Scientist: What part of the target does this binder cover?

Colleague: The target is a PPOX class F420-dependent enzyme from Actinomycetes, and the binder is a nanobody. It covers a mostly greasy helical face running from Phe101 to Ile116, plus a more polar edge formed by Pro25, Glu41, Lys46, Ser63 and Arg64. Every structure here, and every effect on binding, is computed by a structure prediction model that scores the interface; nothing is measured. Residues are numbered sequentially along each chain, not by an antibody scheme.

Scientist: Here are the two chains.
Target sequence: MNALAHERYVLFTTFKKNGQPVSSPVWIAGLPEGNLGFTTEAGSWKVKRLKRNDAAALQPCNSRGKVLPGSEPTPATAYVAYPGSPDFAAVTEAIGGKYGFQFTAIRAGQELLRRIQRRPAEQCVVVVSTEEPAAG
Starting binder, our first baseline: QVQLVESGGGLVQAGGSLRLSCTASGRDLTNWAIAWFRQAPGKEREFLATVLWSVPPTYYMDSVKGRFTISRDKGKNTVYLQMDSLKPEDTAVYYCTAMSILNPGESYWGQGTQVTVSS

This is the structural model for those sequences.
Amino acid sequence: MNALAHERYVLFTTFKKNGQPVSSPVWIAGLPEGNLGFTTEAGSWKVKRLKRNDAAALQPCNSRGKVLPGSEPTPATAYVAYPGSPDFAAVTEAIGGKYGFQFTAIRAGQELLRRIQRRPAEQCVVVVSTEEPAAG
Amino acid sequence: QVQLVESGGGLVQAGGSLRLSCTASGRDLTNWAIAWFRQAPGKEREFLATVLWSVPPTYYMDSVKGRFTISRDKGKNTVYLQMDSLKPEDTAVYYCTAMSILNPGESYWGQGTQVTVSS
């Protein structure tokens, strides 16, 4: 099991076209294969960036994105999976099991937002792999 | 950065009412939700109700539907939880949280306010 799966929050970093990093705190859960995952909305900028460039990084943080003192970013790759895929089911179950009523509250808030949108946001998941060896 | 301060807790007899307040300061909370949770001794934290910061729709868990009302006053950056017909089983520490709907995991929590309902 990846050690980051025990963190309550991680700072998840993706990159703009110009290489500039963009980070936000996310929930994180472990998957059976040793990968990690979290749920998000398909229209988010992190998802758009991952479709262009699968490079990412993870670092332990609090819910406000303040990194844990003494921690270092872990390089990663990530991809997006959508409803109907096995990865979507696996990540959603893992996050739901780990976060319980907090996940319920997020889902409720997302449903309220969907009620007022003409084009409801689609849910997706991000699958993250961290064990890439350092080059040379 | 967001700070949340709860107030309005206290001791009340069964059948009574309390109004909790959650005042937010700091950033623009457009596309965020404010939610109320509670935690009774020895139990897991329970989600109760939520409202979007910017627009009226509200959501209630069945355990409190019809007795609790969530509302907001944007002019005062405050969300309220009106609790009516209180029962001893409503005794708990009540927390408010601000949650990013677009980026789940990004959230802020208050320190909590105690509500005690006696027979």
């Amino acid at each position: 099991m990846n050690a980051l799966a025990h963190e309550r929050y991680v700072l998840f970093t993706t990159f703009k076209k110009n290489g500039q990093p963009v980070s936000s705190p996310v929930w994180i859960a472990g998957l059976p294969e040793g990968n990690l995952g979290f749920t998000t909305e398909a229209g988010s900028w992190k998802v758009k960036r991952l479709k262009r460039n699968d490079a990412a990084a993870l670092q332990p943080c609090n819910s406000r994105g303040k990194v844990l003192p003494g921690s270092e970013p872990t390089p990663a790759t990530a991809y997006v999976a959508y409803p109907g895929s096995p990865d979507f089911a696996a990540v959603t179950e893992a996050i739901g099991g780990k976060y319980g009523f907090q996940f319920t509250a997020i889902r409720a808030g997302q449903e309220l937002l969907r009620r007022i949108q003409r084009r409801p946001a689609e849910q997706c998941v991000v699958v993250v792999s961290t064990e890439e060896p350092a080059a040379g | 950065q967001v700070q949340l301060v709860e107030s309005g807790g206290g001791l009340v007899q069964a059948g009574g009412s309390l109004r909790l307040s959650c005042t937010a300061s700091g950033r623009d909370l457009t596309n965020w939700a404010i939610a109320w949770f509670r935690q009774a001794p020895g139990k897991e934290r329970e989600f109760l109700a939520t409202v979007l910061w910017s627009v009226p729709p509200t959501y209630y868990m069945d355990s409190v539907k019809g007795r609790f009302t969530i509302s907001r006053d944007k002019g005062k950056n405050t969300v309220y939880l009106q609790m009516d017909s209180l029962k001893p089983e409503d005794t708990a520490v009540y927390y408010c949280t601000a949650m990013s709907i677009l980026n789940p995991g990004e959230s802020y929590w208050g320190q909590g306010t105690q509500v005690t309902v006696s027979s």

Scientist: Start with three mutations: valine in place of Leu52 and leucine in place of Pro57, both in CDR2, and threonine in place of Leu102 in CDR3. True or false: together they would boost the binder's affinity for the target.

Colleague: True; predicted affinity goes up, and this variant becomes the baseline. Leu52 lies against the target's Leu112 and Leu113, and Val52 keeps both and adds Gly109. Position 57 trades Leu112 and Ile116 for Arg115. Leu102 sits against Glu41; Thr102 stays there and its backbone hydrogen-bonds to Thr40. A polar side chain probably suits charged Glu41 better than a greasy one, but the three changes aren't separated.

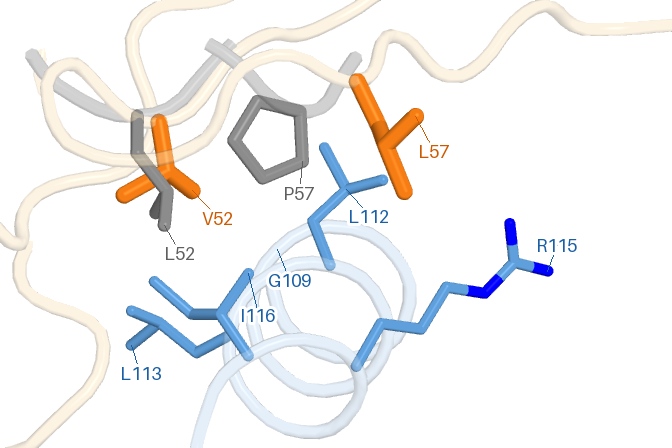
Valine in place of Leu52 and leucine in place of Pro57, near target residues Gly109, Leu112, Leu113, Arg115 and Ile116 (old side chains gray, new ones orange, target residues blue). Throughout, dashed lines are the polar contacts of just the one model drawn; the text goes by what most predictions agree on, which may be fewer bonds.

Scientist: Staying in CDR2, does aspartate in place of Ser54 with methionine in place of Tyr59 weaken binding?

Colleague: Yes, by a large margin in the predictions, so the baseline stands. Ser54 lightly touches Leu113 and Ile116, while Tyr59 covers Ala108 and Leu112. With both changed, the model finds no arrangement it trusts. One likely reason is that aspartate brings a charge to a greasy patch, though methionine may share the blame.

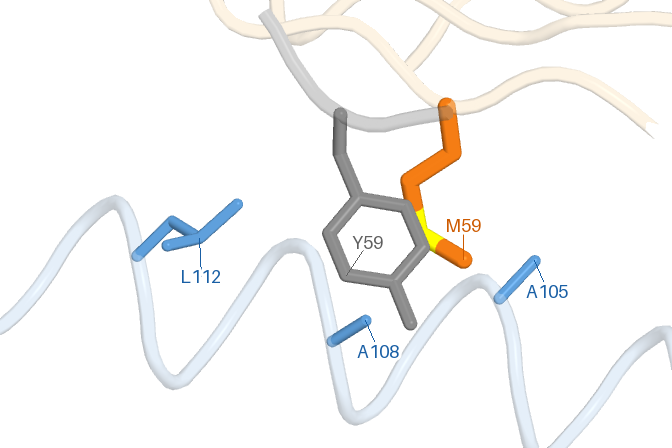
Methionine in place of Tyr59, with target residues Ala105, Ala108 and Leu112.

Scientist: Now CDR3. Would you expect aspartate in place of both Asn103 and Gly105 to loosen this binder's hold on the target?

Colleague: Yes, it loosens drastically in the model, and the baseline is kept. Asn103 hydrogen-bonds to Lys46 and to the backbone of Pro25. Gly105 lies lightly among Tyr9, Pro25, Val26, Trp27 and Ser63. No dependable pose survives. Negative charge beside Lys46 might have seemed helpful, so the crowding of a side chain at 105 is the easier suspect, but the pair can't be split.

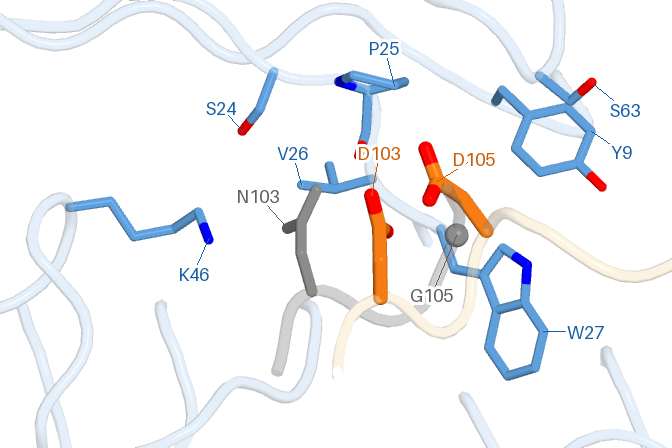
Aspartate in place of Asn103 and Gly105, with target residues Tyr9, Ser24, Pro25, Val26, Trp27, Lys46 and Ser63.

Scientist: How does the variant with serine in place of Thr102 and lysine in place of Glu106, both in CDR3, stack up against the baseline on binding?

Colleague: Ahead of it, by prediction, so both mutations are carried forward. Ser102 still meets Glu41 but gives up the backbone hydrogen bond to Thr40, and Lys106 rests against Pro25 just as Glu106 does. The contacts listed don't explain the gain.

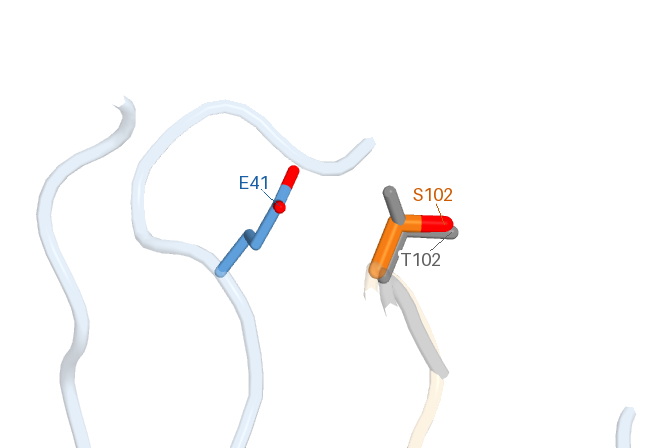
Serine in place of Thr102, beside target residue Glu41.

Scientist: Next, glycine in place of Asn31 in CDR1, with phenylalanine in place of Gly105 and glutamate in place of Tyr108 in CDR3. Does this variant gain or lose affinity compared with the baseline, and why?

Colleague: It loses affinity, heavily, in the predictions; the baseline doesn't change. Asn31 grazes Leu113, Gly105 sits in its ring of light contacts, and Tyr108 lies against Arg64. None of this is placed reliably afterwards. A bulky ring at 105 probably crowds the target, though any of the three could contribute.

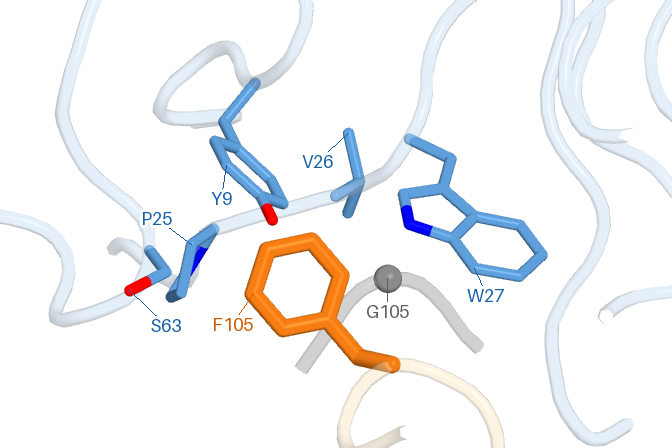
Phenylalanine in place of Gly105, with target residues Tyr9, Pro25, Val26, Trp27 and Ser63.

Scientist: True or false: leucine in place of Trp53 in CDR2, with threonine in place of Ser102, would boost the binder's affinity.

Colleague: False; modelled affinity stays about level, and the baseline is retained. Position 53 has no steady target contact with either residue. Thr102 keeps Glu41 and adds backbone hydrogen bonds to Thr40 and Glu41, but Asn103 loses its bond to Pro25's backbone. Those changes may roughly cancel.

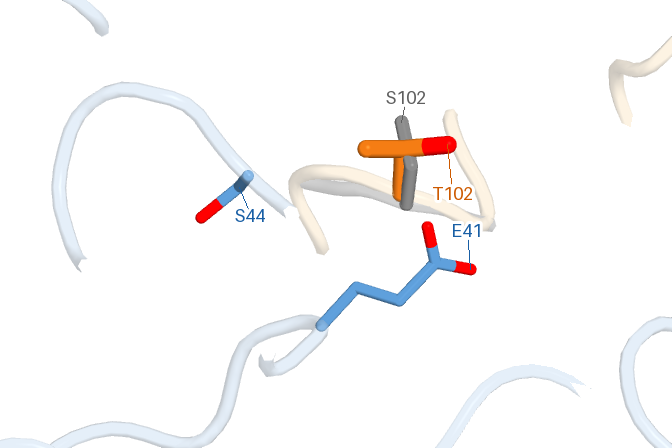
Threonine in place of Ser102, with target residues Glu41 and Ser44.

Scientist: Does lysine in place of Asn31, together with glycine in place of Pro104 in CDR3, weaken binding?

Colleague: Yes, severely, as computed, so neither is adopted. Pro104 lies against Trp27 and Ile106, and Asn31 only grazes Leu113. The variant has no trustworthy pose. Glycine has no side chain to cover those two greasy residues, which may be the larger loss, but lysine isn't cleared.

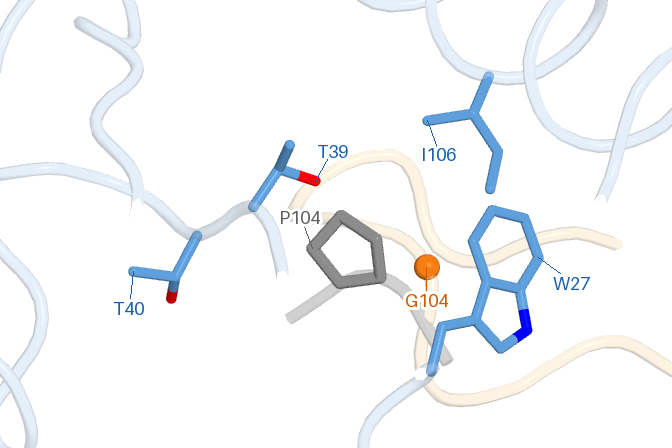
Glycine in place of Pro104, with target residues Trp27, Thr39, Thr40 and Ile106.

Scientist: Would you expect tyrosine in place of both Gly105 and Lys106 to loosen the hold?

Colleague: Yes, the predicted hold loosens greatly, and the baseline remains. Here the model does give contacts, but the binder has shifted. Tyr105 presses on Val26 and Trp27, while Tyr106 leaves Pro25 for Ala105 and Ile106. Val55 loses Leu112 and Leu113, and Val52 loses Gly109. Two large side chains probably force the move, at the expense of CDR2.

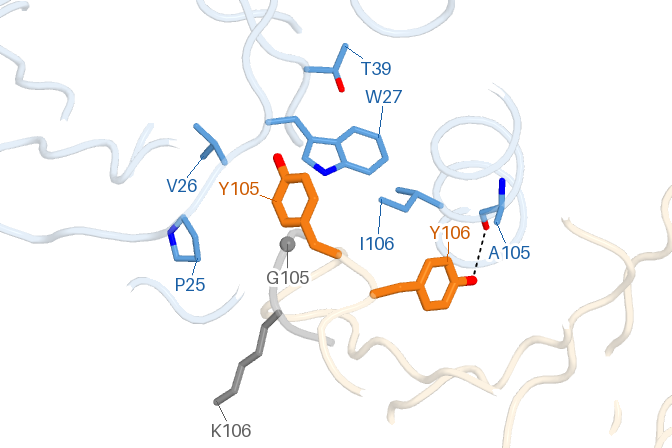
Tyrosine in place of Gly105 and Lys106, with the old binder laid onto the new pose and target residues Pro25, Val26, Trp27, Thr39, Ala105 and Ile106.

Scientist: How does a variant with glutamate in place of Pro56 in CDR2, and leucine in place of Ile101 and isoleucine in place of Ser102 in CDR3, stack up against the baseline?

Colleague: Far behind it, by prediction, so it is dropped. Position 56 has no steady contact before or after. Leu101 keeps Gly109, Gln110 and Leu113, and Ile102 keeps Glu41. Elsewhere, Phe47 loses Ala108 and Val55 loses Leu112. A greasy side chain against charged Glu41 is a plausible weakness, but not an isolated one.

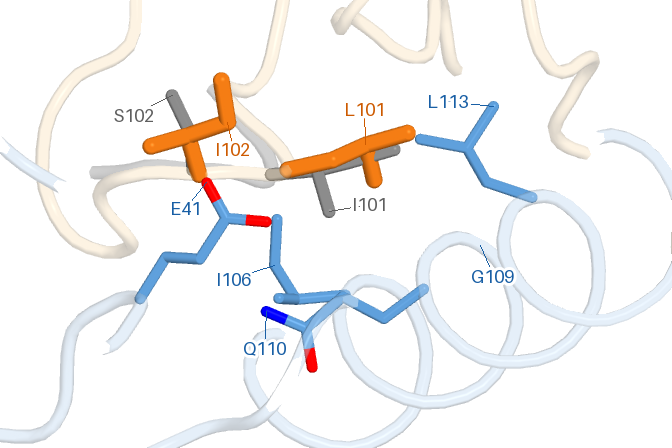
Leucine in place of Ile101 and isoleucine in place of Ser102, with target residues Glu41, Ile106, Gly109, Gln110 and Leu113.

Scientist: Take tyrosine in place of Asn31 with aspartate in place of Asn103. Does that gain or lose affinity against the baseline?

Colleague: It loses a great deal of predicted affinity, and the baseline holds. Asn103's bonds to Lys46 and Pro25's backbone are no longer modelled with confidence, nor is the light touch of residue 31 on Leu113. Opposite charges at 103 and Lys46 should attract, so the contacts don't explain the size of the drop.

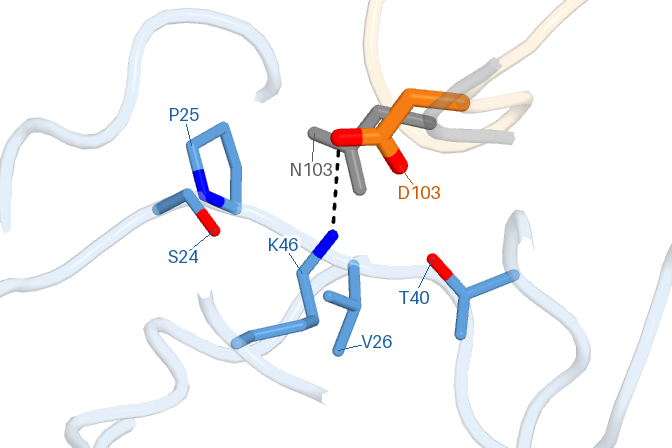
Aspartate in place of Asn103, with target residues Ser24, Pro25, Val26, Thr40 and Lys46.

Scientist: True or false: threonine in place of Leu57 and of Ser100, the latter in CDR3, would boost affinity.

Colleague: False; computed affinity falls sharply, and both are rejected. Leu57 lies along Arg115, and Ser100 lightly touches Ile106. The variant yields no pose worth trusting. Threonine is shorter than leucine and may cover Arg115 less well, though the change at 100 is tangled up with it.

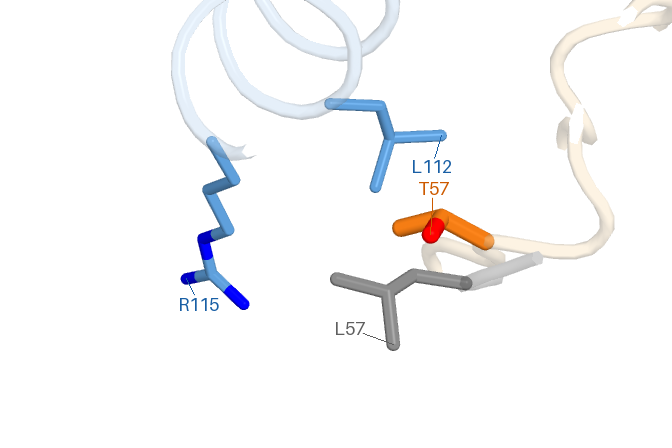
Threonine in place of Leu57, laid onto the earlier design's pose, with target residues Leu112 and Arg115.

Scientist: Does arginine in place of Tyr59, with aspartate in place of Ser100, weaken binding?

Colleague: Yes, very markedly in the model, so the baseline is unchanged. Tyr59 rests on Ala108 and Leu112, and Ser100 sits near Ile106. Both mutations put a charge beside nonpolar residues, which is the likely trouble, and confidence in the pose is gone.

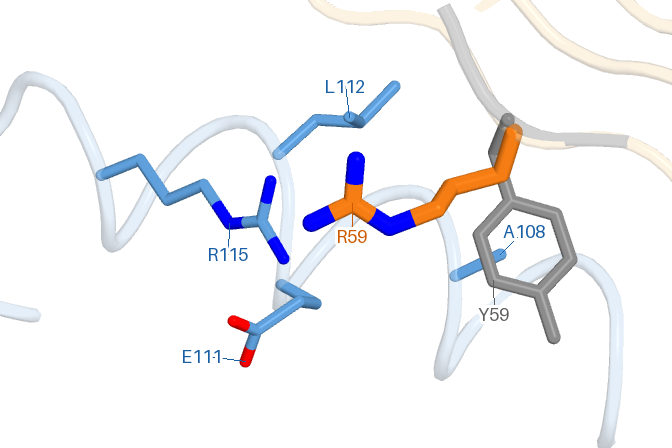
Arginine in place of Tyr59, laid onto the earlier design's pose, with target residues Ala108, Glu111, Leu112 and Arg115.

Scientist: Would glutamate in place of Pro104 and aspartate in place of Lys106 loosen the hold?

Colleague: Yes, very strongly by prediction, and the baseline stays put. Pro104 covers Trp27 and Ile106, and Lys106 meets Pro25; neither contact is reliably modelled afterwards. A charged side chain at 104 probably fits that greasy pair poorly, but the effect of aspartate isn't isolated.

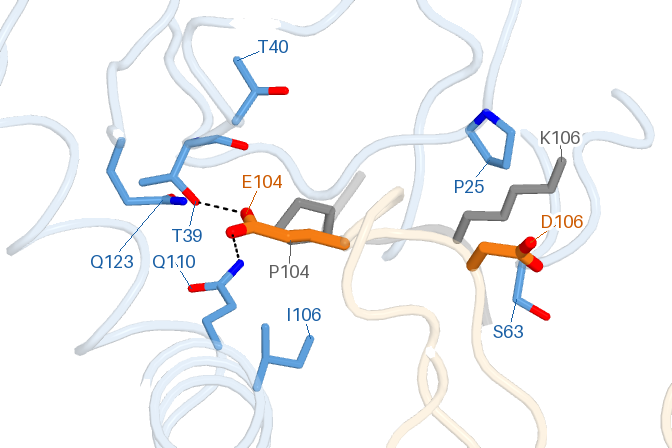
Glutamate in place of Pro104 and aspartate in place of Lys106, with target residues Pro25, Thr39, Thr40, Ser63, Ile106, Gln110 and Gln123.

Scientist: How does leucine in place of Trp53, with glutamate in place of Lys106, compare with the baseline?

Colleague: Ahead of it, in the predictions, so both mutations join the baseline. Glutamate, the starting residue at 106, returns and still rests against Pro25. Leu53, like Trp53, makes no steady contact. The contacts don't account for the improvement.

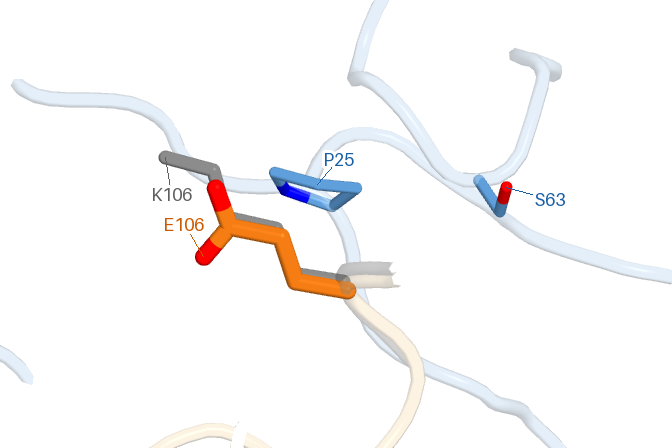
Glutamate in place of Lys106, with target residues Pro25 and Ser63.

Scientist: And phenylalanine in place of Tyr59, valine in place of Ile101 and tyrosine in place of Pro104: gain or loss?

Colleague: A large predicted loss, so the baseline stands. Phe59 keeps Ala108 but loses Leu112, Val101 loses Leu113, and Tyr104 swaps Ile106 for Thr39 while keeping Trp27. Asn103 also loses its bonds to Lys46 and Pro25. Thinner cover of the greasy helix fits the result, with no single mutation to blame.

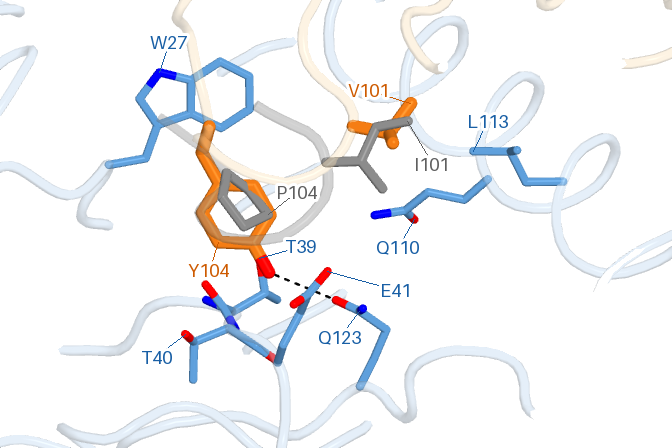
Tyrosine in place of Pro104 and valine in place of Ile101, with target residues Trp27, Thr39, Thr40, Glu41, Gln110, Leu113 and Gln123.

Scientist: So which design is best overall?

Colleague: The baseline with Val52, Leu53, Leu57 and Ser102, and with Glu106 as at the start. It is predicted to bind far better than the starting design, in a confidently modelled pose.
Best design: QVQLVESGGGLVQAGGSLRLSCTASGRDLTNWAIAWFRQAPGKEREFLATVVLSVPLTYYMDSVKGRFTISRDKGKNTVYLQMDSLKPEDTAVYYCTAMSISNPGESYWGQGTQVTVSS

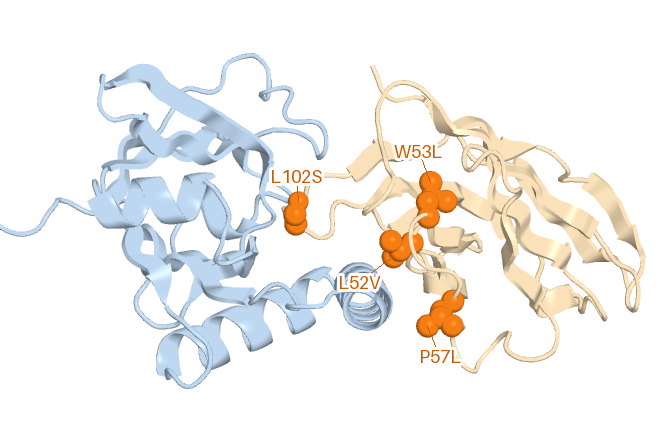
The whole final complex, with the target pale blue, the binder pale orange and the side chains that differ from the start shown as orange spheres.

Scientist: What does this target want from a binder?

Colleague: The predictions favor greasy cover for the helical face: Phe37 and Phe47 around Phe101 and Ala105, Val52 and Val55 on Leu112 and Leu113, Tyr59 on Ala108 and Leu112, and Ile101 reaching Leu113. Leu57 on Arg115 belongs to the best design too. In CDR3 they favor proline at 104 against Trp27 and Ile106, asparagine at 103 for Lys46 and Pro25, and a small polar residue at 102 beside Glu41. Position 106 accepts lysine or glutamate.

Scientist: And what should be avoided?

Colleague: Any side chain at Gly105: aspartate, phenylalanine and tyrosine all appear in variants predicted to be far worse. The same holds for every replacement tried at Asn31, Tyr59, Ile101, Asn103 and Pro104. All of those were tested in company, so these are strong suspicions, not isolated effects.